A nanobody against a bacterial family 2 glycosyl transferase

The surface covered by the starting nanobody combined a helical face, rich in aromatic side chains, with neighbouring loops of the target, a bacterial family 2 glycosyl transferase. No binder described here was ever made or assayed, so structures and binding effects alike are computed predictions.

Target sequence: MKSRLSVTVITHNEEANIVDCLESASWANEIVVLDSDSTDRTVLWAKQFTDRVYSVPWHGFGKNKNQAIDEARMEWIFVLDADERITPALRREIQEILKGDGPADGYRVPRRNHFCGRFIRHLGWYPDYSIRLFRKANGRFIEREVHESVEINGSVGTLREPMLHYTYRTISDFVLRMDRYSTLAAQELLKQDKKPHFGELVWRPFFTFLSLYALKKGFLEGRAGYTLAFLYSTYNFLKYYKFRELHEQRAKDGGQPLED

Starting nanobody: QVQLVETGGGLVQAGGSLRLSCAASGSTYIIVSMGWFRQAPGKEREFVATINLVEEKTYYADSVKGRFTISRDNGKNMVYLQMHSLKPEDTAIYYCAAYAISDELFIGYETYWGQGTQVTVSS

Here is the predicted structure of the unmutated complex.
Amino acid sequence: MKSRLSVTVITHNEEANIVDCLESASWANEIVVLDSDSTDRTVLWAKQFTDRVYSVPWHGFGKNKNQAIDEARMEWIFVLDADERITPALRREIQEILKGDGPADGYRVPRRNHFCGRFIRHLGWYPDYSIRLFRKANGRFIEREVHESVEINGSVGTLREPMLHYTYRTISDFVLRMDRYSTLAAQELLKQDKKPHFGELVWRPFFTFLSLYALKKGFLEGRAGYTLAFLYSTYNFLKYYKFRELHEQRAKDGGQPLED
Amino acid sequence: QVQLVETGGGLVQAGGSLRLSCAASGSTYIIVSMGWFRQAPGKEREFVATINLVEEKTYYADSVKGRFTISRDNGKNMVYLQMHSLKPEDTAIYYCAAYAISDELFIGYETYWGQGTQVTVSS
Repeated sequence: MKSRLSVTVITHNEEANIVDCLESASWANEIVVLDSDSTDRTVLWAKQFTDRVYSVPWHGFGKNKNQAIDEARMEWIFVLDADERITPALRREIQEILKGDGPADGYRVPRRNHFCGRFIRHLGWYPDYSIRLFRKANGRFIEREVHESVEINGSVGTLREPMLHYTYRTISDFVLRMDRYSTLAAQELLKQDKKPHFGELVWRPFFTFLSLYALKKGFLEGRAGYTLAFLYSTYNFLKYYKFRELHEQRAKDGGQPLED
Repeated sequence: QVQLVETGGGLVQAGGSLRLSCAASGSTYIIVSMGWFRQAPGKEREFVATINLVEEKTYYADSVKGRFTISRDNGKNMVYLQMHSLKPEDTAIYYCAAYAISDELFIGYETYWGQGTQVTVSS
């Protein structure tokens, strides 16, 4: 089989992940690793899988991913994050695509998201698609400094077999994101010229829990299902509580009276 | 769904200025960043500027640093790109983009694009 696939990985202090990540890609024709200022054993471990390990300044996710693509020598690129793993089934599906002229120029891959080490099949966490496999000539990351997406010049297909993604390693990771997002969501509510109502602090968390745990089958996910339903319920409580706080502060600053 | 509408494009002389606006709407997503990209005829879409709404930090492509300023309207879902010292190579379709996550699940980040607005810089 012709050498057709480069796997690219960008890293910063990923010693806990990098061995499993690169081991899952060891079947590829080439692995390119771009490391940005790791101070742990990330680079030491990465060099056990490839001699294509580069030290580069951090320029943002999109820029650094594009730089890794630029260093890749093969026709096809698979972009793999350090907290992800290519499954054996996904490997086989990619290899079948690469045997022929696949009908698309890029491919979306379903991700199996994990909460504290457990794959979550329900609660709307699966499938979760991301474009990861594409012809080098047809795909570039849109270079933004925070979160990035790939743009494909051409058609985009969808693969059936998933990769693994370790989405939230700890409950603390989830709670930190919950805090930030509830603040942004509360600000959005304030912009809609809505009034806060106390009942929203009671019935919205309740229905969120019921919807996720019962209707979205959170009960099938054991303790993690309960935990996630509770966390999302808490998110809704925080969102509406913060909305009330912002509404009260606006009234003090602008002189508008508060209700309830 | 996030819907983005760009305004403010047009024809301008080299050295001139334009201000692009982008209005975002949508009730089921949390917008975590907004930004501008551009695509000249026959070229790939390229990053111009972005603002992270969580950290309130701005980022610029090297080609526009010092000439373009991205900002937001506090109280509205509006993002602006103030362009100064425009050059003919700035001629492109400018797209507003938003990076968003579901308000319900915090999974499945999505990028949303506007229809684009043409900016033409004549020499």

Numbering runs sequentially along each chain, without an antibody scheme. Every substitution was in the binder, and each candidate was compared with the parent sequence, the best design up to that point.

1. Ala98Pro/Tyr99Gln/Phe106Arg altered CDR3. Ala98 had no stable partner, Tyr99 lay against target Arg144 and His147, and Phe106 nestled among target Phe174, Met178, Tyr181, Tyr232 and Tyr235. This variant's predicted binding was weaker than the parent's. No reliable pose emerged. Putting a charge into an aromatic pocket was a plausible cause, though proline could also have distorted the loop.

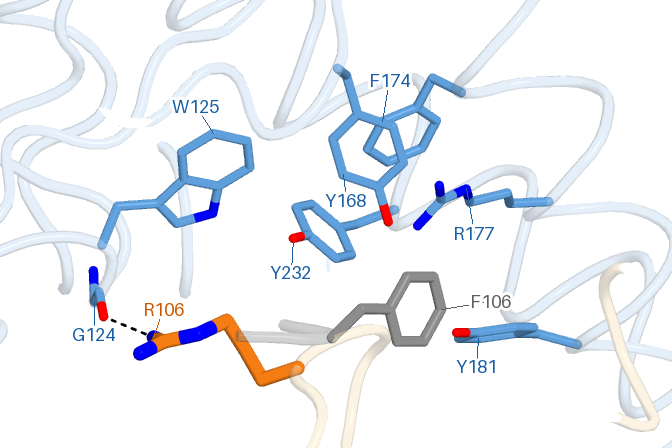
Phe106Arg near target Phe174, Tyr181 and Tyr232, with the old side chain gray, the new one orange and target residues blue. These views use one predicted model apiece and draw its polar contacts as dashes; the text counts only contacts that most of the models share.

2. Tyr59Ala/Asp103Asn/Phe106Asp changed the same phenylalanine and two other contacts. Tyr59, in CDR2, touched target Glu145, while Asp103, in CDR3, hydrogen-bonded to target Tyr235 and formed a salt bridge with Lys239. Here the prediction was that binding went down. The complex could not be modelled confidently. Asparagine cannot form that salt bridge, and aspartate is a poor match for a greasy pocket, so either may have contributed.

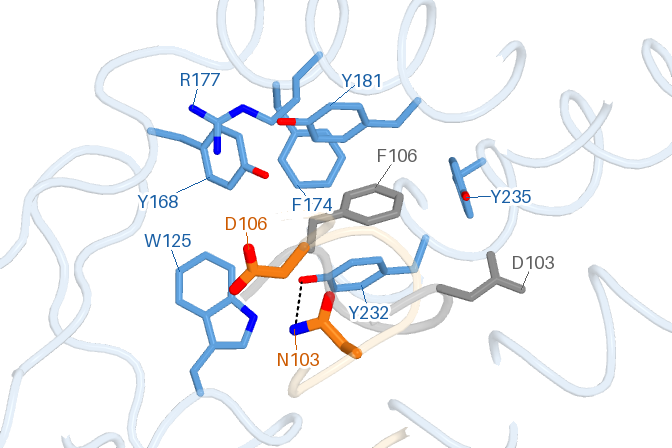
Phe106Asp and Asp103Asn beside target Phe174, Tyr181, Tyr232 and Tyr235.

3. Gly108His added a side chain where CDR3 only grazed target Asp128. The modelled complex suggested that it tightened binding, and it became the parent sequence. The histidine packed against Asp128, although binder Phe106 lost touch with target Met178. A polar ring probably suited the space beside an acidic residue, which glycine had left empty.

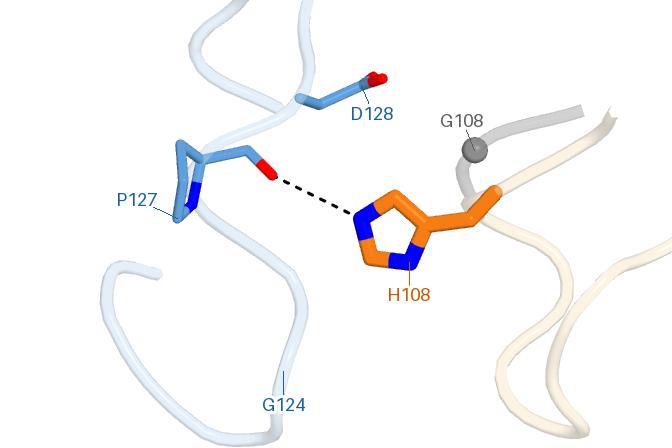
Gly108His near target Gly124, Pro127 and Asp128.

4. Ile101Arg/Leu105Phe replaced two aliphatic CDR3 residues. Ile101 rested on target Tyr181, and Leu105 on target Gly124 and Tyr232, with a backbone hydrogen bond to the latter. According to the prediction, this variant bound far worse than the parent. It found no dependable pose. Both replacements were bulkier and one was charged, so they may have overfilled snug sites.

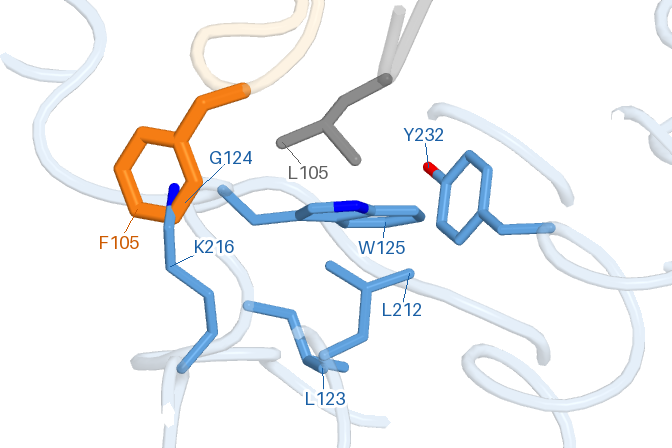
Leu105Phe, overlaid on the parent's pose, with target Gly124, Trp125 and Tyr232.

5. Ile107Gly/Thr111Arg also lay in CDR3, where Ile107 leaned on target Trp125 and Thr111 had no persistent contact in this parent. Predicted binding deteriorated sharply, and the binder's placement became uncertain. Glycine presumably gave up the tryptophan packing and loosened the loop, while arginine may have been unwelcome near target Arg144.

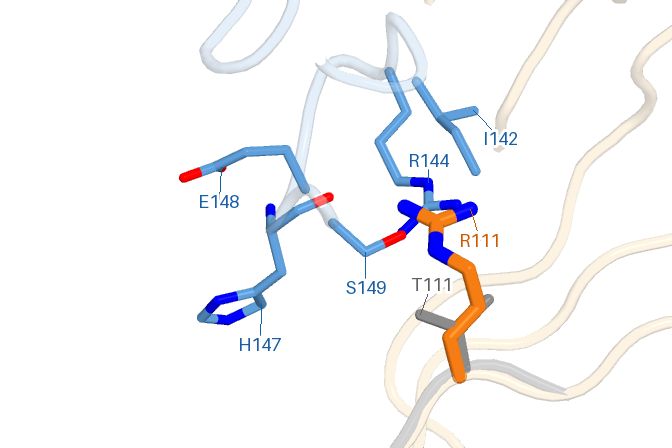
Thr111Arg, overlaid on the parent's pose, with target Arg144, His147 and Glu148.

6. In Ile30Tyr/Tyr99Arg/Phe106Leu, the original CDR1 isoleucine touched target Tyr181, Leu184 and Ala185. Tyr99 now lacked a regular partner, and Phe106 occupied its aromatic pocket. Binding of this variant was predicted to be much weaker, with no trustworthy pose. Leucine retained hydrophobicity, so the pocket may need a ring as well, but the other two substitutions could equally have been responsible.

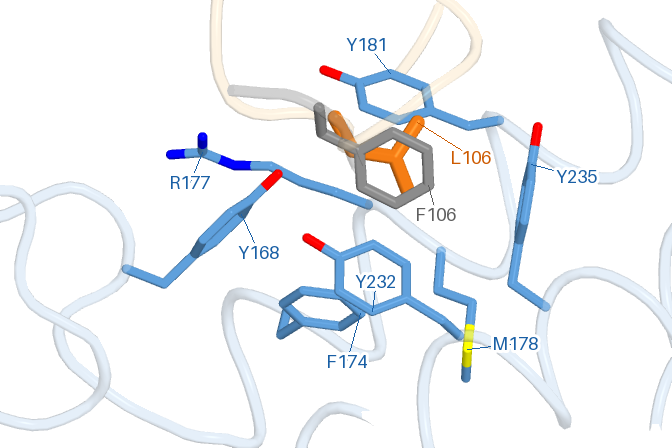
Phe106Leu among target Phe174, Tyr181, Tyr232 and Tyr235.

7. Ser33Ala/Leu53Phe involved peripheral residues: Ser33 in CDR1 made no lasting contact, and Leu53 in CDR2 merely brushed target Leu184. The computed verdict was that binding went up, and both were carried forward. Ala33 still had no partner and Phe53 still only brushed Leu184, so the contacts did not explain the gain.

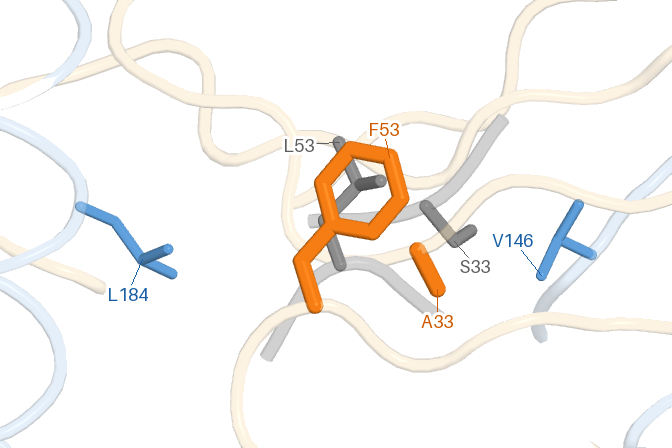
Leu53Phe and Ser33Ala with target Val146 and Leu184.

8. Leu105Thr/Glu110His changed the CDR3 leucine lying on target Gly124 and Tyr232, along with a glutamate that had no consistent contact. The model suggested tighter binding, and the pair joined the parent sequence. Thr105 kept the backbone hydrogen bond to Tyr232 and packed on Gly124 and Trp125, while His110 remained unengaged. The pose shifted, bringing binder Val32 and Ala33 onto target Val146 but breaking the hydrogen bond from binder Tyr109 to target Tyr181. A compact side chain may have fitted better at 105, although losing the charge at 110 could also have mattered.

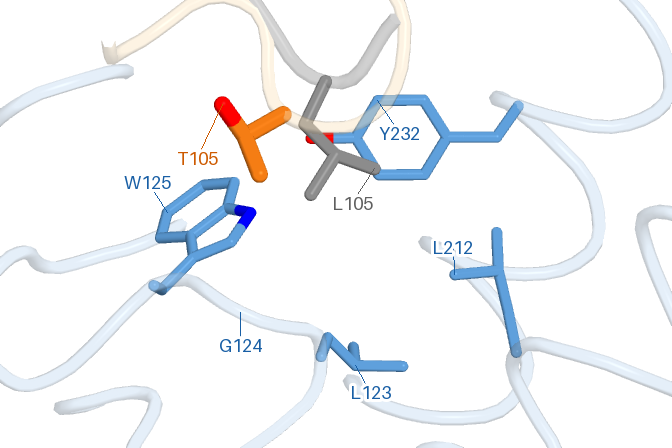
Leu105Thr beside target Gly124, Trp125 and Tyr232.

9. Tyr99Leu/Ile101Val trimmed two CDR3 side chains, then touching target Arg144 and Tyr181 respectively. The variant was predicted to bind better than the parent and replaced it. Val101 stayed on Tyr181, while Leu99 met target Phe61 and His147. The binder shifted again: its Phe47 and Thr50 engaged target His59, Thr50 also reached Phe61, and the recent Val146 contacts disappeared. Leucine probably offered the Phe61 ring a good nonpolar partner, though its effect was not separated from the valine's.

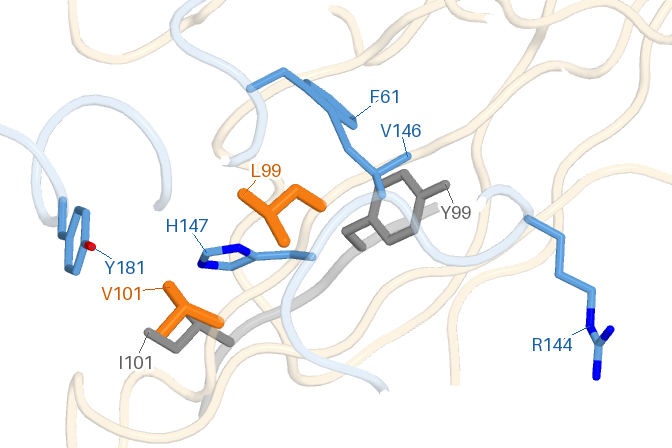
Tyr99Leu and Ile101Val with target Phe61, Arg144, His147 and Tyr181.

10. Met34Val/Asp103Glu/Thr111Ile came next. Met34, in CDR1, skimmed target Phe61; Asp103 held target Tyr235 and Lys239; and Thr111 now touched target Val146 and hydrogen-bonded to the His147 backbone. Predicted binding improved, and all three were kept. Val34 remained marginal and Glu103 preserved the aspartate's interactions. Ile111 packed on target Phe61 and Glu148 and made a backbone-to-backbone hydrogen bond with His147, while binder Thr50 gained target Trp58. Extra nonpolar packing around Phe61 was a likely explanation, but no candidate tested Ile111 alone.

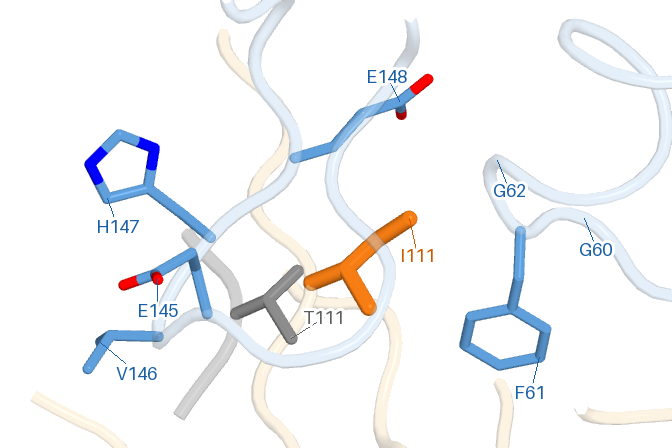
Thr111Ile near target Phe61, Val146, His147 and Glu148.

11. Gly35Trp/Glu104Ile altered two light contacts: Gly35 in CDR1 with target Phe61, and Glu104 in CDR3 with target Lys216 and Tyr232. This variant's modelled binding was weaker than the parent's. Trp35 reached target Val146, and Ile104 only grazed Tyr232. The pose moved, and framework residues Phe37, Arg45 and Phe47 lost target Phe61, Lys63 and His59 respectively. The large indole may have pushed the binder off that loop.

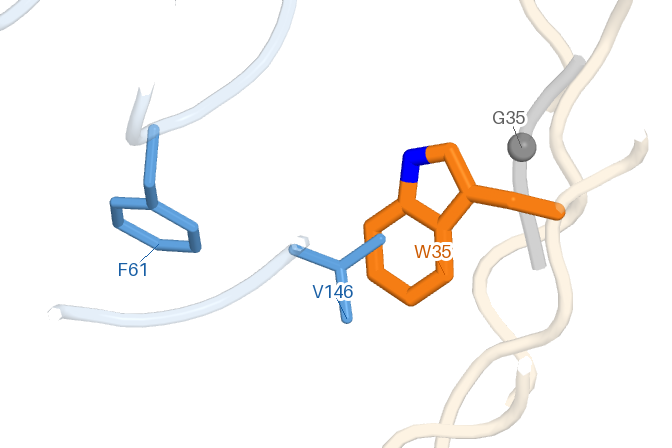
Gly35Trp with target Phe61 and Val146.

12. Ile30Phe/Ala98Met enlarged the isoleucine resting on target Tyr181, Leu184 and Tyr235, and an alanine just within reach of target Phe61. The prediction had binding down steeply. Phe30 kept Tyr181 and Leu184 but traded Tyr235 for Ala185, and Met98 found no steady partner. Binder Arg45 lost its hydrogen bond to target Lys63, and Thr50 and Asn52 left target Trp58. Added bulk at either site may have disturbed the seating of the whole binder.

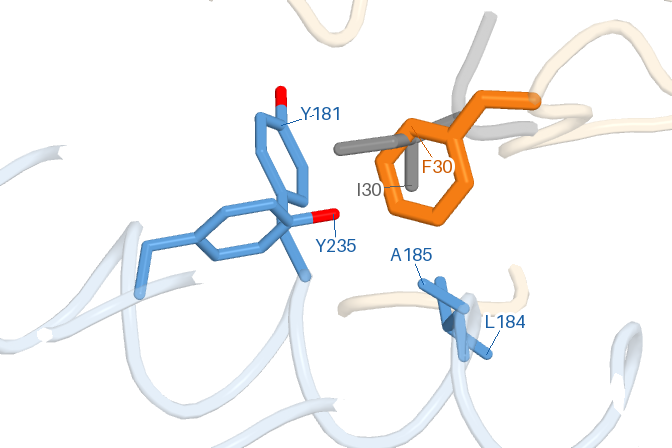
Ile30Phe beside target Tyr181, Leu184, Ala185 and Tyr235.

13. Thr105Ser/Tyr112Trp changed the CDR3 residues lying on target Gly124 and Trp125, and on target Val146, respectively. The modelled complex suggested essentially unchanged binding, so the parent sequence stayed. Ser105 retained the backbone hydrogen bond to Tyr232 without the packing, and Trp112 still touched Val146. CDR2 lost contacts with target Trp58 and His12. Either these losses mattered little or the larger ring offset them.

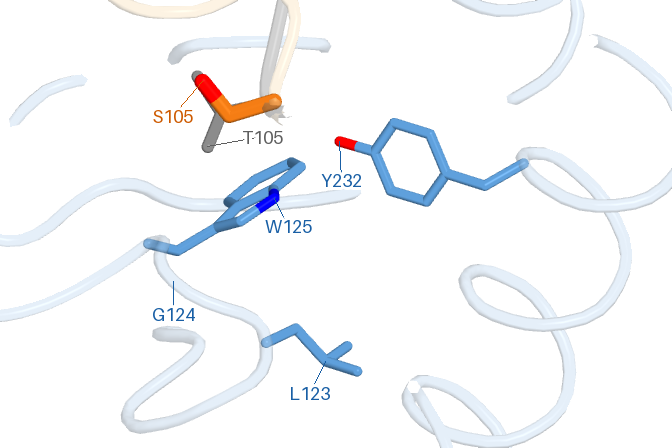
Thr105Ser near target Gly124, Trp125 and Tyr232.

14. Ile30Thr/Tyr59Leu/Ile111Met touched all three CDRs. Ile30 sat on target Tyr181, Leu184 and Tyr235, Tyr59 on target Trp58, and Ile111 against target Phe61, His147 and Glu148. According to the prediction, the variant bound much worse than the parent. Thr30 kept only Leu184, Leu59 stayed on Trp58, and Met111 lost both the Phe61 packing and the backbone hydrogen bond. Binder Phe37, Phe47 and Thr50 also lost contacts along the Trp58 to Phe61 loop. Weakening two hydrophobic anchors together probably explained the drop.

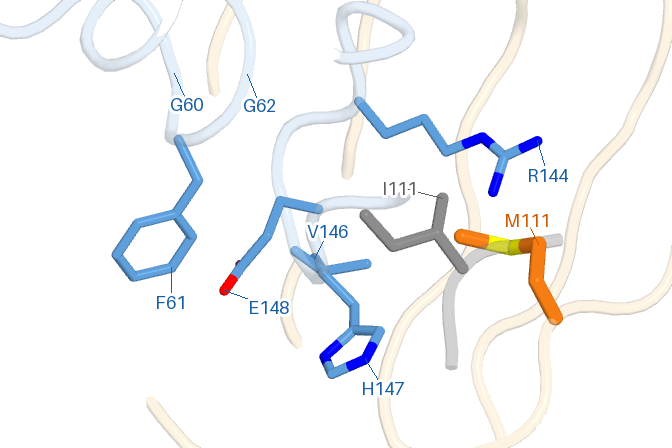
Ile111Met with target Phe61, Arg144, Val146 and His147.

The best design overall was candidate 10, with a confidently modelled interface and far better predicted binding than the start. It carried Ser33Ala/Met34Val/Leu53Phe/Tyr99Leu/Ile101Val/Asp103Glu/Leu105Thr/Gly108His/Glu110His/Thr111Ile.

Its sequence: QVQLVETGGGLVQAGGSLRLSCAASGSTYIIVAVGWFRQAPGKEREFVATINFVEEKTYYADSVKGRFTISRDNGKNMVYLQMHSLKPEDTAIYYCAALAVSEETFIHYHIYWGQGTQVTVSS

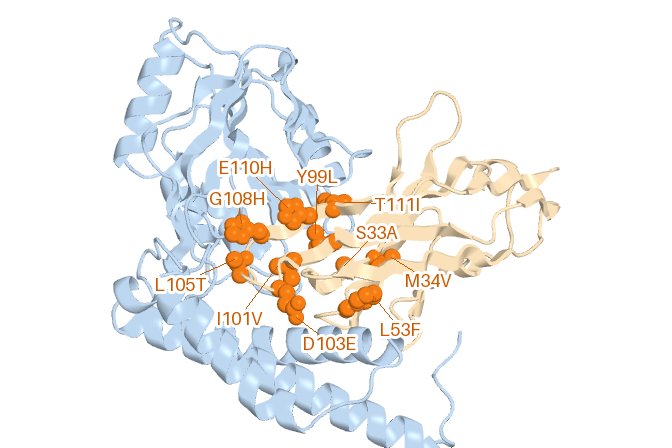
The whole final complex, with the target pale blue, the binder pale orange and side chains differing from the start as orange spheres.

What, then, did this target want? Since most substitutions came in groups, preferences at single positions remain inferences. On the helical face, the predictions favored binder Phe106 in the aromatic pocket, branched aliphatic residues at 30 and 101 against target Tyr181, and an acid at 103 for target Tyr235 and Lys239. Near target Trp125 they favored a small residue at 105 and isoleucine at 107. Histidine at 108 was the only substitution shown to help predicted binding by itself.

On the loop side, they favored Leu99 and Ile111 against target Phe61, with CDR2 and framework contacts maintained from target Trp58 to Lys63. They argued against replacing Phe106 or Ile30, placing arginine at 99, 101 or 111, and adding bulk at 35, 98 or 105.